The site on the thiamine biosynthesis protein ThiS is chemically mixed: a few aliphatic side chains lie among charged and polar groups, mostly on loops and helices. A binder has to bury what nonpolar surface there is while compensating the polar groups it takes away from water.

Target sequence: MELIVNGKTRTVADDATITRLLEELQINPLRVAVQLNERIIKRELHESTLLQAGDTLEIITFMAGGSS

Starting nanobody (VHH) sequence: EVQLVESGGGLVQPGGSLRLSCAASGRTLGPYVMAWYRQAPGKGRELVAGITTSGSANYADSVKGRFTISRDNAKNTLYLQMNSLRPEDTAVYYCAAGSIRVGRITGEFTFVPHYWGQGTLVTVSS

Here is the predicted structure of the unmutated complex.
Amino acid sequence: MELIVNGKTRTVADDATITRLLEELQINPLRVAVQLNERIIKRELHESTLLQAGDTLEIITFMAGGSS
Amino acid sequence: EVQLVESGGGLVQPGGSLRLSCAASGRTLGPYVMAWYRQAPGKGRELVAGITTSGSANYADSVKGRFTISRDNAKNTLYLQMNSLRPEDTAVYYCAAGSIRVGRITGEFTFVPHYWGQGTLVTVSS
């Protein structure tokens, strides 16, 4: 299936969860926040959240020394 | 694969209480969103209560304040405490394990059941 990830179309497995997507992209799940269809999805829900064709994801990397 | 087995159903008088259990085997329940459904005779299956992986619960309006869903991941078991039972609560109660989806347009959360138990009968009658 095709998703939009950080503004770019990507092809992923048809039954992928957020966790599976992060694994396919080789992203450390502890270093990111995930917004799915404009909803922030808590890390504890990544394994139970199914993706579907046309979903829009923003994967936001936490930076050391970020604004505060 | 997850196998789900419900127990705790039976005959109870109006105003009474029952506690349903759903034991899982094959895999741990930890990564799953869990729910209780019920099906009254001649009716469709309806959602009663759901509980997220983090323990946040939601309920159908018809059972709010009377039913409490809970999970014990160490025992691999889901529970439904049913208080103040009424004849309209008579149904076969099913345990379900699954995932959520988030709607592309409205952002609504939808439960997607993957595994079902065989059900346990609850009869509320005087």
């Amino acid at each position: 299936m095709e998703l939009i990830v950080n503004g770019k179309t990507r092809t992923v497995a048809d039954d992928a969860t957020i966790t599976r997507l992060l694994e396919e992209l080789q992203i450390n799940p502890l270093r990111v926040a995930v917004q799915l269809n404009e909803r922030i999805i808590k890390r504890e829900l990544h394994e139970s959240t199914l993706l579907q064709a046309g979903d829009t994801l923003e994967i936001i990397t936490f930076m050391a020394g970020g604004s505060s | 694969e997850v196998q789900l087995v419900e127990s705790g159903g039976g005959l109870v008088q109006p105003g009474g209480s029952l506690r349903l259990s759903c034991a899982a085997s094959g895999r741990t329940l930890g990564p799953y969103v869990m729910a209780w459904y019920r099906q009254a005779p001649g009716k469709g299956r309806e959602l009663v209560a759901g509980i997220t992986t983090s323990g946040s619960a939601n309920y159908a309006d018809s059972v709010k304040g009377r039913f409490t869903i809970s999970r014990d991941n160490a025992k691999n078991t889901l529970y439904l405490q049913m208080n103040s039972l009424r004849p309209e609560d008579t149904a076969v109660y099913y345990c379900a394990a699954g995932s959520i989806r988030v709607g592309r347009i409205t952002g609504e959360f939808t439960f997607v059941p993957h595994y079902w138990g065989q059900g346990t009968l609850v009869t509320v009658s005087s």

All structures and binding effects described here are computed predictions, not laboratory measurements. Residues are numbered sequentially along each chain, not by an antibody scheme. Each trial modifies the incumbent, the best design so far, and its substitutions are kept only if the variant takes its place.

## Trial 1: position 99

With S99F in CDR3, predicted affinity increases, and the variant becomes the incumbent. The starting design has no reliable placement, whereas Phe99 now lies against target Thr17, Ser48 and Leu50. The ring probably provides a nonpolar anchor that serine cannot.

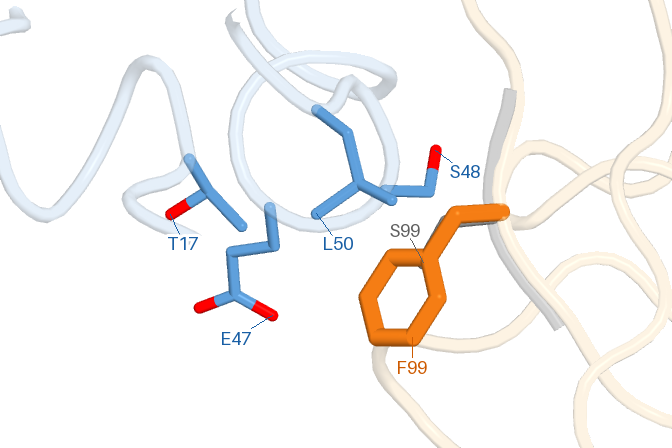
S99F, with the old side chain gray, the new one orange, and target Thr17, Glu47, Ser48 and Leu50 blue. The close-ups each come from a single predicted structure, whose polar contacts are dashed; only those that persist from model to model count as bonds in the text.

## Trial 2: positions 99, 104 and 107

F99T/R104T/G107Q sharply reduces predicted binding. In the incumbent, Phe99 covers its patch, Arg104 rests on target Asn37, Gly54 and Asp55 and hydrogen-bonds to the Ala53 backbone, and the Gly107 backbone bonds to target Arg39. The variant cannot be placed with confidence, and any of these changes could be responsible.

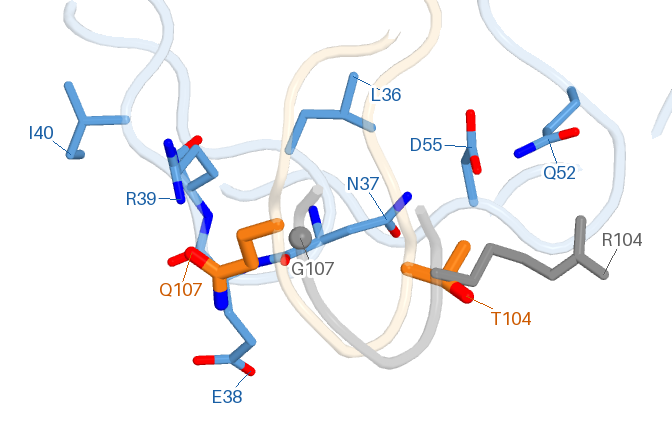
R104T and G107Q, laid onto the earlier pose, near target Asn37, Arg39 and Asp55.

## Trial 3: positions 28, 30 and 53

T28D/G30N/T53S is computed to be favorable and is kept. In CDR2, Thr53 hydrogen-bonds to the target's Glu44 backbone, while Ser53 bonds to Ser48 instead. In CDR1, Asn30 grazes target Glu47 and Asp28 has no steady partner. The binder also gains a Pro31 backbone bond to Ser48 and Thr52 packing on Leu45, suggesting a better joint fit around this helix.

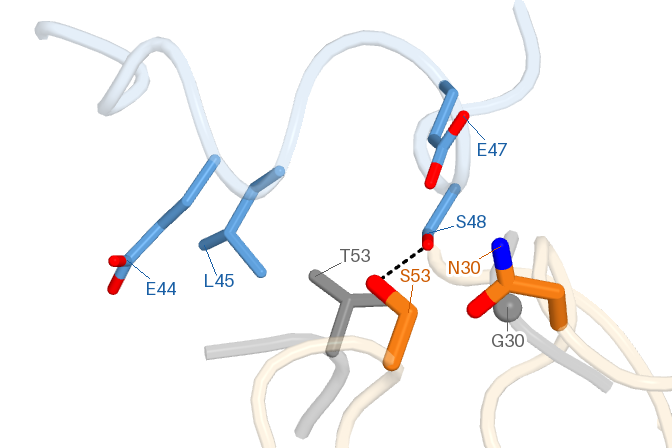
T53S and G30N beside target Glu44, Leu45, Glu47 and Ser48.

## Trial 4: positions 103 and 104

Predicted affinity falls steeply with G103Y/R104N. Binder Gly103 only brushes target Asn37, but Arg104 lies along Asn37, Gly54 and Asp55, and the variant has no dependable pose. Asparagine may be too short for that surface, or the loop may need glycine's flexibility.

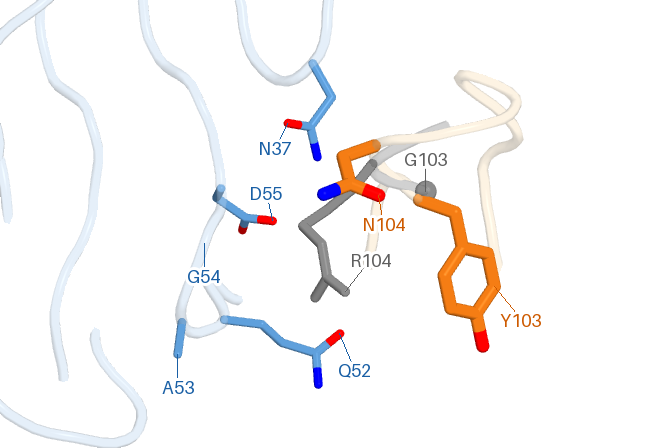
R104N and G103Y near target Asn37, Gly54 and Asp55.

## Trial 5: positions 103 and 104

G103Q/R104L makes the modelled interaction weaker. Gln103 skims target Asn37 and Gln52. Leu104 keeps contact with Asp55 but trades Asn37 and Gly54 for Gln52, and binder Val102 leaves target Arg39. Losing a positive charge beside an aspartate may contribute.

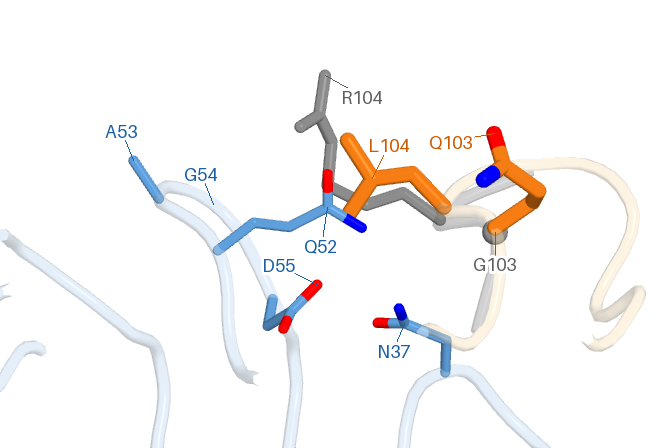
R104L and G103Q with target Asn37, Gln52, Gly54 and Asp55.

## Trial 6: positions 54, 104 and 109

S54Y/R104Y/F109Y is computed to be strongly unfavorable. Besides Arg104, it replaces Ser54, which touches target Glu44, and Phe109, which covers target Arg39 and Ile41. No credible pose remains, so contacts cannot show which tyrosine is at fault.

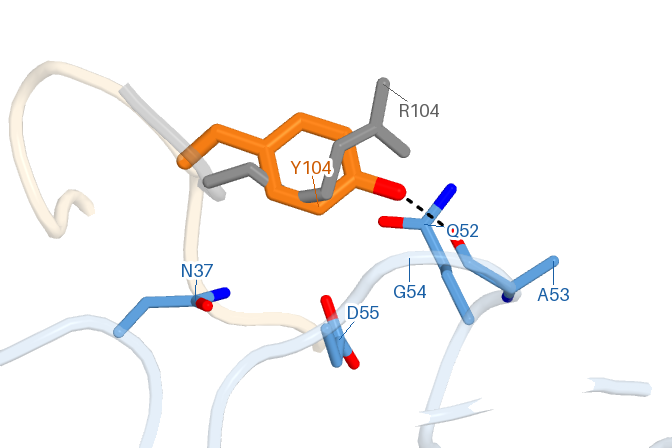
R104Y beside target Asn37, Gly54 and Asp55.

## Trial 7: positions 31, 99 and 107

With P31Y/F99T/G107Y, predicted affinity decreases greatly, and the binder's placement becomes uncertain. In the incumbent, the Pro31 and Gly107 backbones bond to target Ser48 and Arg39, respectively. Replacing proline and glycine could reshape both loops, while threonine offers less packing surface than Phe99.

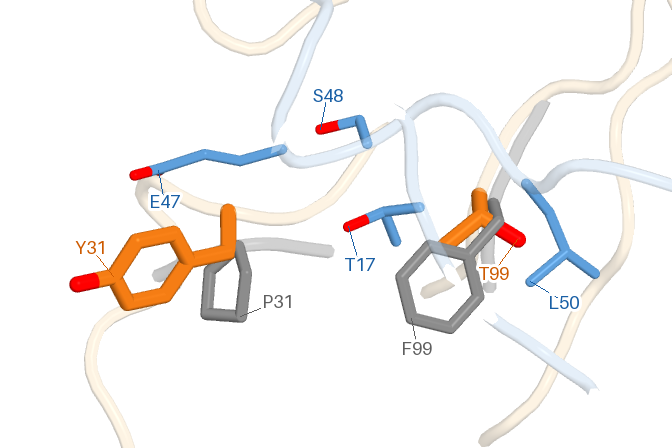
F99T and P31Y near target Thr17, Glu47, Ser48 and Leu50.

## Trial 8: positions 31, 109 and 114

P31T/F109W/H114I reduces predicted binding. Thr31 keeps the backbone bond to target Ser48 and adds packing on Glu47. However, Trp109 loses the phenylalanine's contact with target Arg39 and Ile41, and Ile114 loses the histidine's light touch on Leu50. The CDR3 losses seem to outweigh the CDR1 gain.

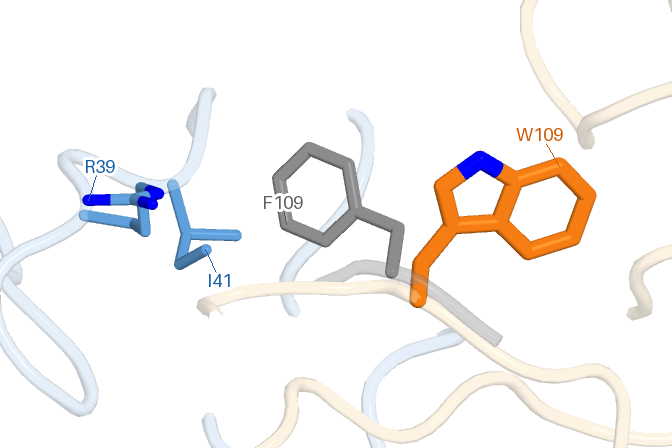
F109W with target Arg39 and Ile41.

## Trial 9: positions 32, 54 and 98

Predicted affinity rises with Y32I/S54K/G98I, giving a new incumbent. Ile32 settles against target Ser48, where Tyr32 makes no lasting contact. Lys54 gives up the serine's contact with target Glu44, and position 98 stays off the target.

Binder Asn30 now packs on Glu47 and takes over the backbone bond to Ser48 from Pro31. This CDR1 rearrangement plausibly pays for Thr52 leaving target Leu45 and for Arg27 approaching the target's like-charged Arg20.

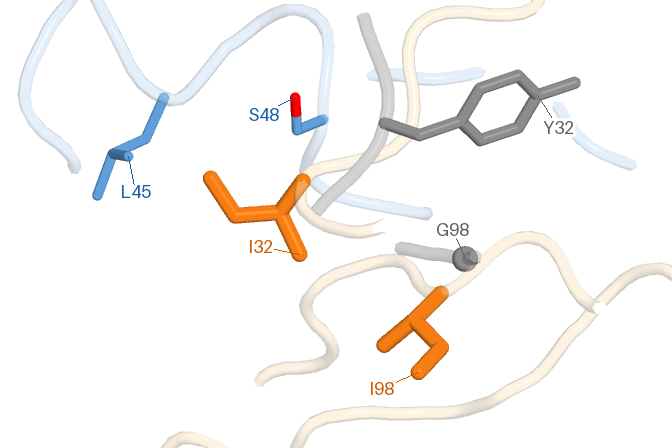
Y32I and G98I with target Leu45 and Ser48.

## Trial 10: position 114

H114P alone makes the modelled interaction much weaker. In this incumbent, His114 hydrogen-bonds to target Asp15 and leans on Leu50. Proline, which cannot donate a hydrogen bond, does neither. Binder Ile100 also loses target Leu45, and Asp28 nears the like-charged target Glu47. New CDR1 contacts with Thr19 and the Glu47 backbone evidently do not compensate.

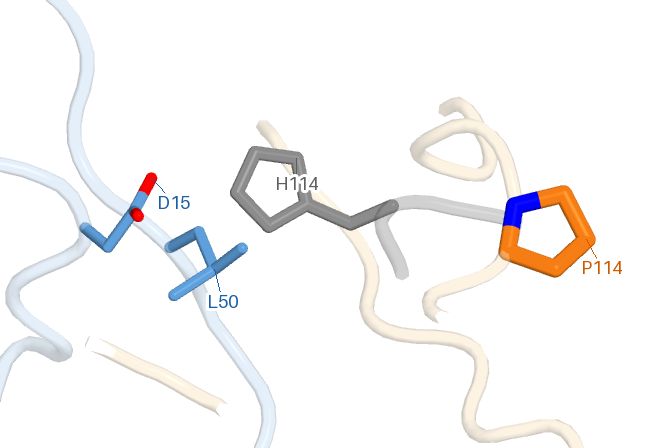
H114P beside target Asp15 and Leu50.

## Trial 11: positions 100, 104 and 115

For I100T/R104L/Y115W, predicted affinity falls sharply. Thr100 retains the backbone bonds to target Ser48 and Leu50 but loses the isoleucine's packing on Leu45 and Thr49, suggesting that backbone pairing is not enough. Leu104 gains target Gln52 but drops Asn37 and the arginine's bond to Ala53. Trp115 loses a faint contact with target Asp15, and binder Asn30 releases Glu47 and Ser48.

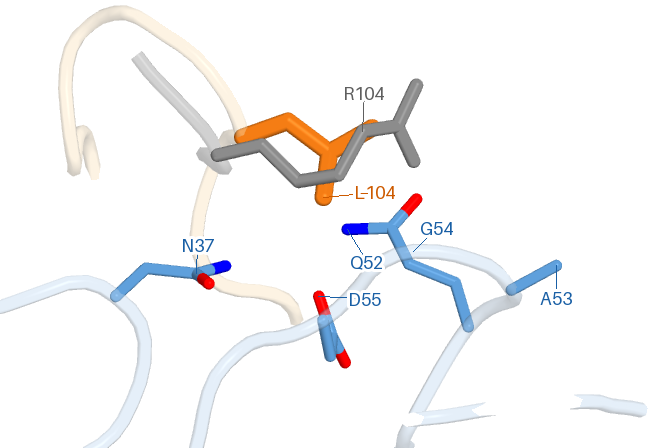
R104L near target Asn37, Gln52, Ala53, Gly54 and Asp55.

## Trial 12: positions 32, 100 and 109

I32Y/I100V/F109L greatly reduces predicted binding. Tyr32 still meets target Ser48, and Leu109 holds Arg39 but not Ile41. Val100 keeps its backbone bonds yet no longer reaches target Leu45 or Thr49, and binder Asn30 again disengages. The shorter side chain at 100 is a plausible cause, though it is not isolated.

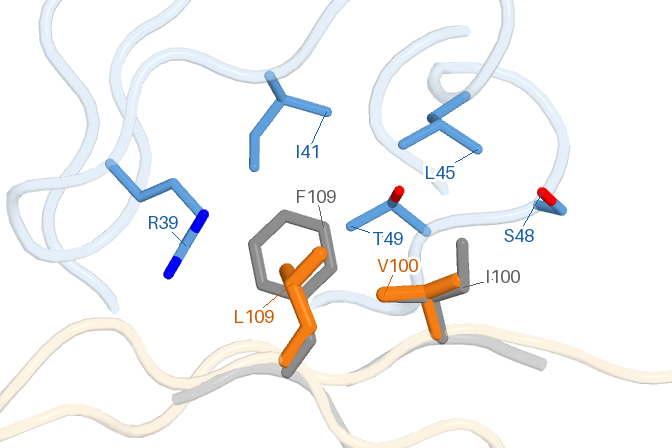
I100V and F109L with target Arg39, Ile41, Leu45 and Thr49.

## Trial 13: positions 30 and 99

N30G/F99G is computed to be highly unfavorable. Gly30 loses target Glu47 and Ser48, and Gly99 retains only a glancing contact with Ser48. Binder Val102 and Arg104 also slip from Arg39 and Asp55, respectively. A new salt bridge from binder Arg27 to Glu47 apparently cannot replace so much packing.

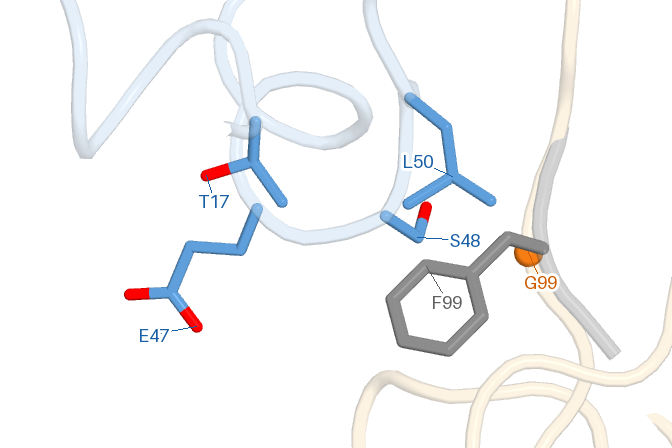
F99G near target Thr17, Glu47, Ser48 and Leu50.

## Trial 14: positions 108 and 109

With E108R/F109M, the modelled interaction gets stronger, and both substitutions carry forward. Glu108 lightly touches target Arg39, whereas Arg108 has no steady partner. Met109 keeps the phenylalanine's packing on Arg39 but gives up Ile41. These contacts do not explain the gain.

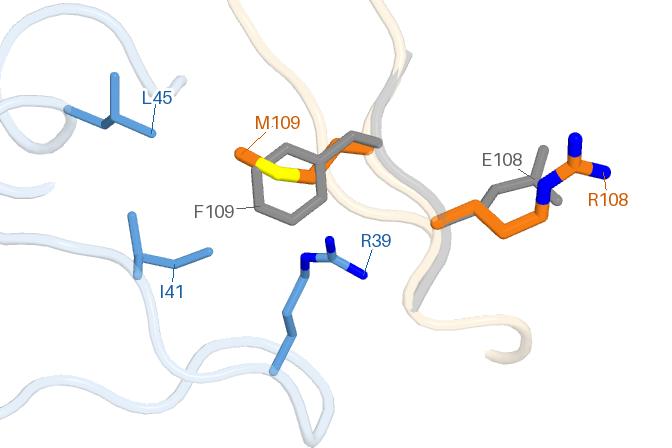
F109M and E108R with target Arg39, Ile41 and Leu45.

## Trial 15: positions 27, 99 and 101

R27Y/F99K/R101T brings a large decrease in predicted affinity, and the pose shifts. Tyr27 removes the like-charge pairing with target Arg20, but also the packing there. Lys99 reaches target Ser48 and Leu50 but misses Thr17, while Thr101 packs on Gln52, which Arg101 only grazes. The incumbent's salt bridge from Asp28 to target Arg20 disappears, as does Asn30 packing on Glu47, so the cost may be spread across CDR1 and CDR3.

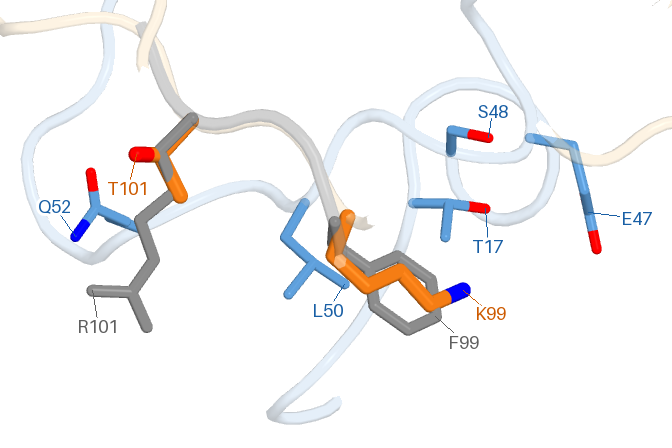
F99K and R101T beside target Thr17, Ser48, Leu50 and Gln52.

## Trial 16: position 99

Predicted binding is severely reduced by F99G alone. Gly99 loses target Thr17 and scarcely reaches Ser48 and Leu50. Binder Ile100 loses Thr49, and the His114 hydrogen bond to target Asp15 gives way to simple packing, although Ile32 gains contacts with Leu45 and Ser48. The ring appears both to cover its own patch and to position other CDR3 residues.

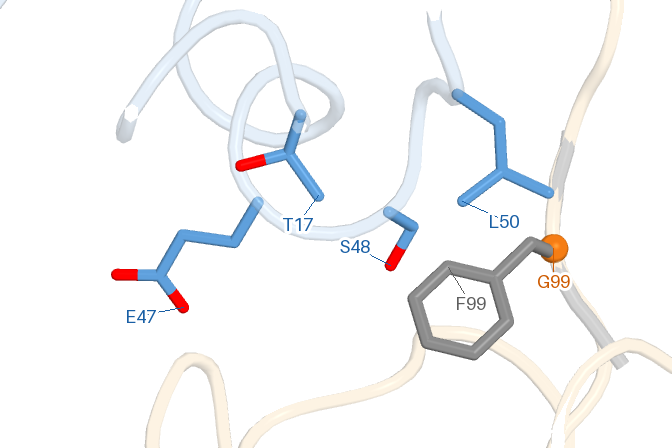
F99G with target Thr17, Glu47, Ser48 and Leu50.

## Trial 17: positions 100 and 101

I100V/R101Y leaves the modelled interaction far weaker. Tyr101 packs more fully than arginine on target Leu50 and Gln52. Val100 keeps Thr49 and its backbone bonds but loses Leu45, while binder Phe99 leaves Thr17 and Asp28 loses its salt bridge. Extra contact at 101 seems a poor exchange for these.

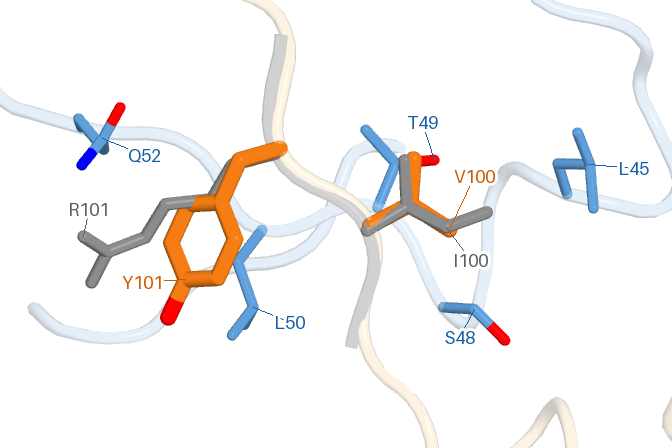
I100V and R101Y near target Leu45, Thr49, Leu50 and Gln52.

## Trial 18: positions 28, 30 and 101

With D28E/N30D/R101L, predicted affinity falls a long way, and no trustworthy pose emerges. Glu28 lengthens the side chain that pairs with target Arg20, Asp30 would put a negative charge against target Glu47, and Leu101 replaces a marginal contact. Charge repulsion is a reasonable but unproven explanation.

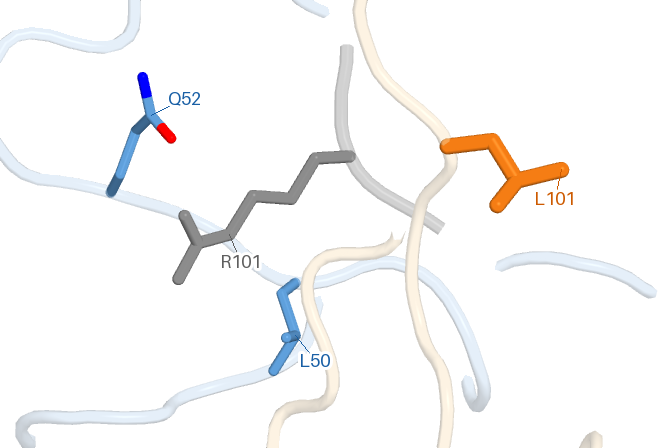
R101L, laid onto the earlier pose, beside target Leu50 and Gln52.

## The resulting design

The best design is the incumbent from trial 14, carrying T28D/G30N/Y32I/T53S/S54K/G98I/S99F/E108R/F109M. Its predicted binding is greatly improved over the start, and its interface is modelled with moderate confidence.

Final sequence: EVQLVESGGGLVQPGGSLRLSCAASGRDLNPIVMAWYRQAPGKGRELVAGITSKGSANYADSVKGRFTISRDNAKNTLYLQMNSLRPEDTAVYYCAAIFIRVGRITGRMTFVPHYWGQGTLVTVSS

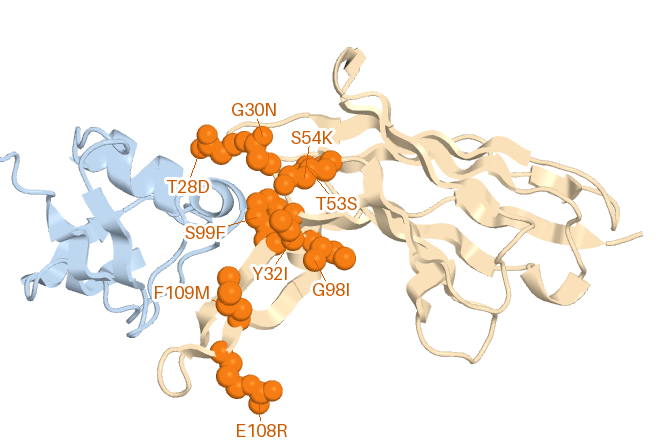
The final complex, with the target pale blue, the binder pale orange and side chains that differ from the start as orange spheres.

## What the target wants

The predictions favor a CDR3 anchored around target Ser48 and Leu50. The clearest evidence, from single substitutions, supports an aromatic ring at binder position 99 that also reaches Thr17, and histidine over proline at 114, bonding to target Asp15.

Combined substitutions suggest isoleucine at 100, pairing with the target backbone while reaching Leu45, and arginine at 104, along target Asn37, Gly54 and Asp55. Binder Val102, Gly107 and Met109 engage target Arg39, while contact with Ile41 appears dispensable. In CDR1, the favored arrangement has Asp28 opposite target Arg20, a neutral Asn30 against Glu47, and Ile32 on Ser48.

The predictions argue against small or polar side chains at 99, shorter ones at 100, and proline at 114. Replacing Arg101, Gly103, Arg104 or Gly107 also accompanies weaker predicted binding every time, although none is tested alone.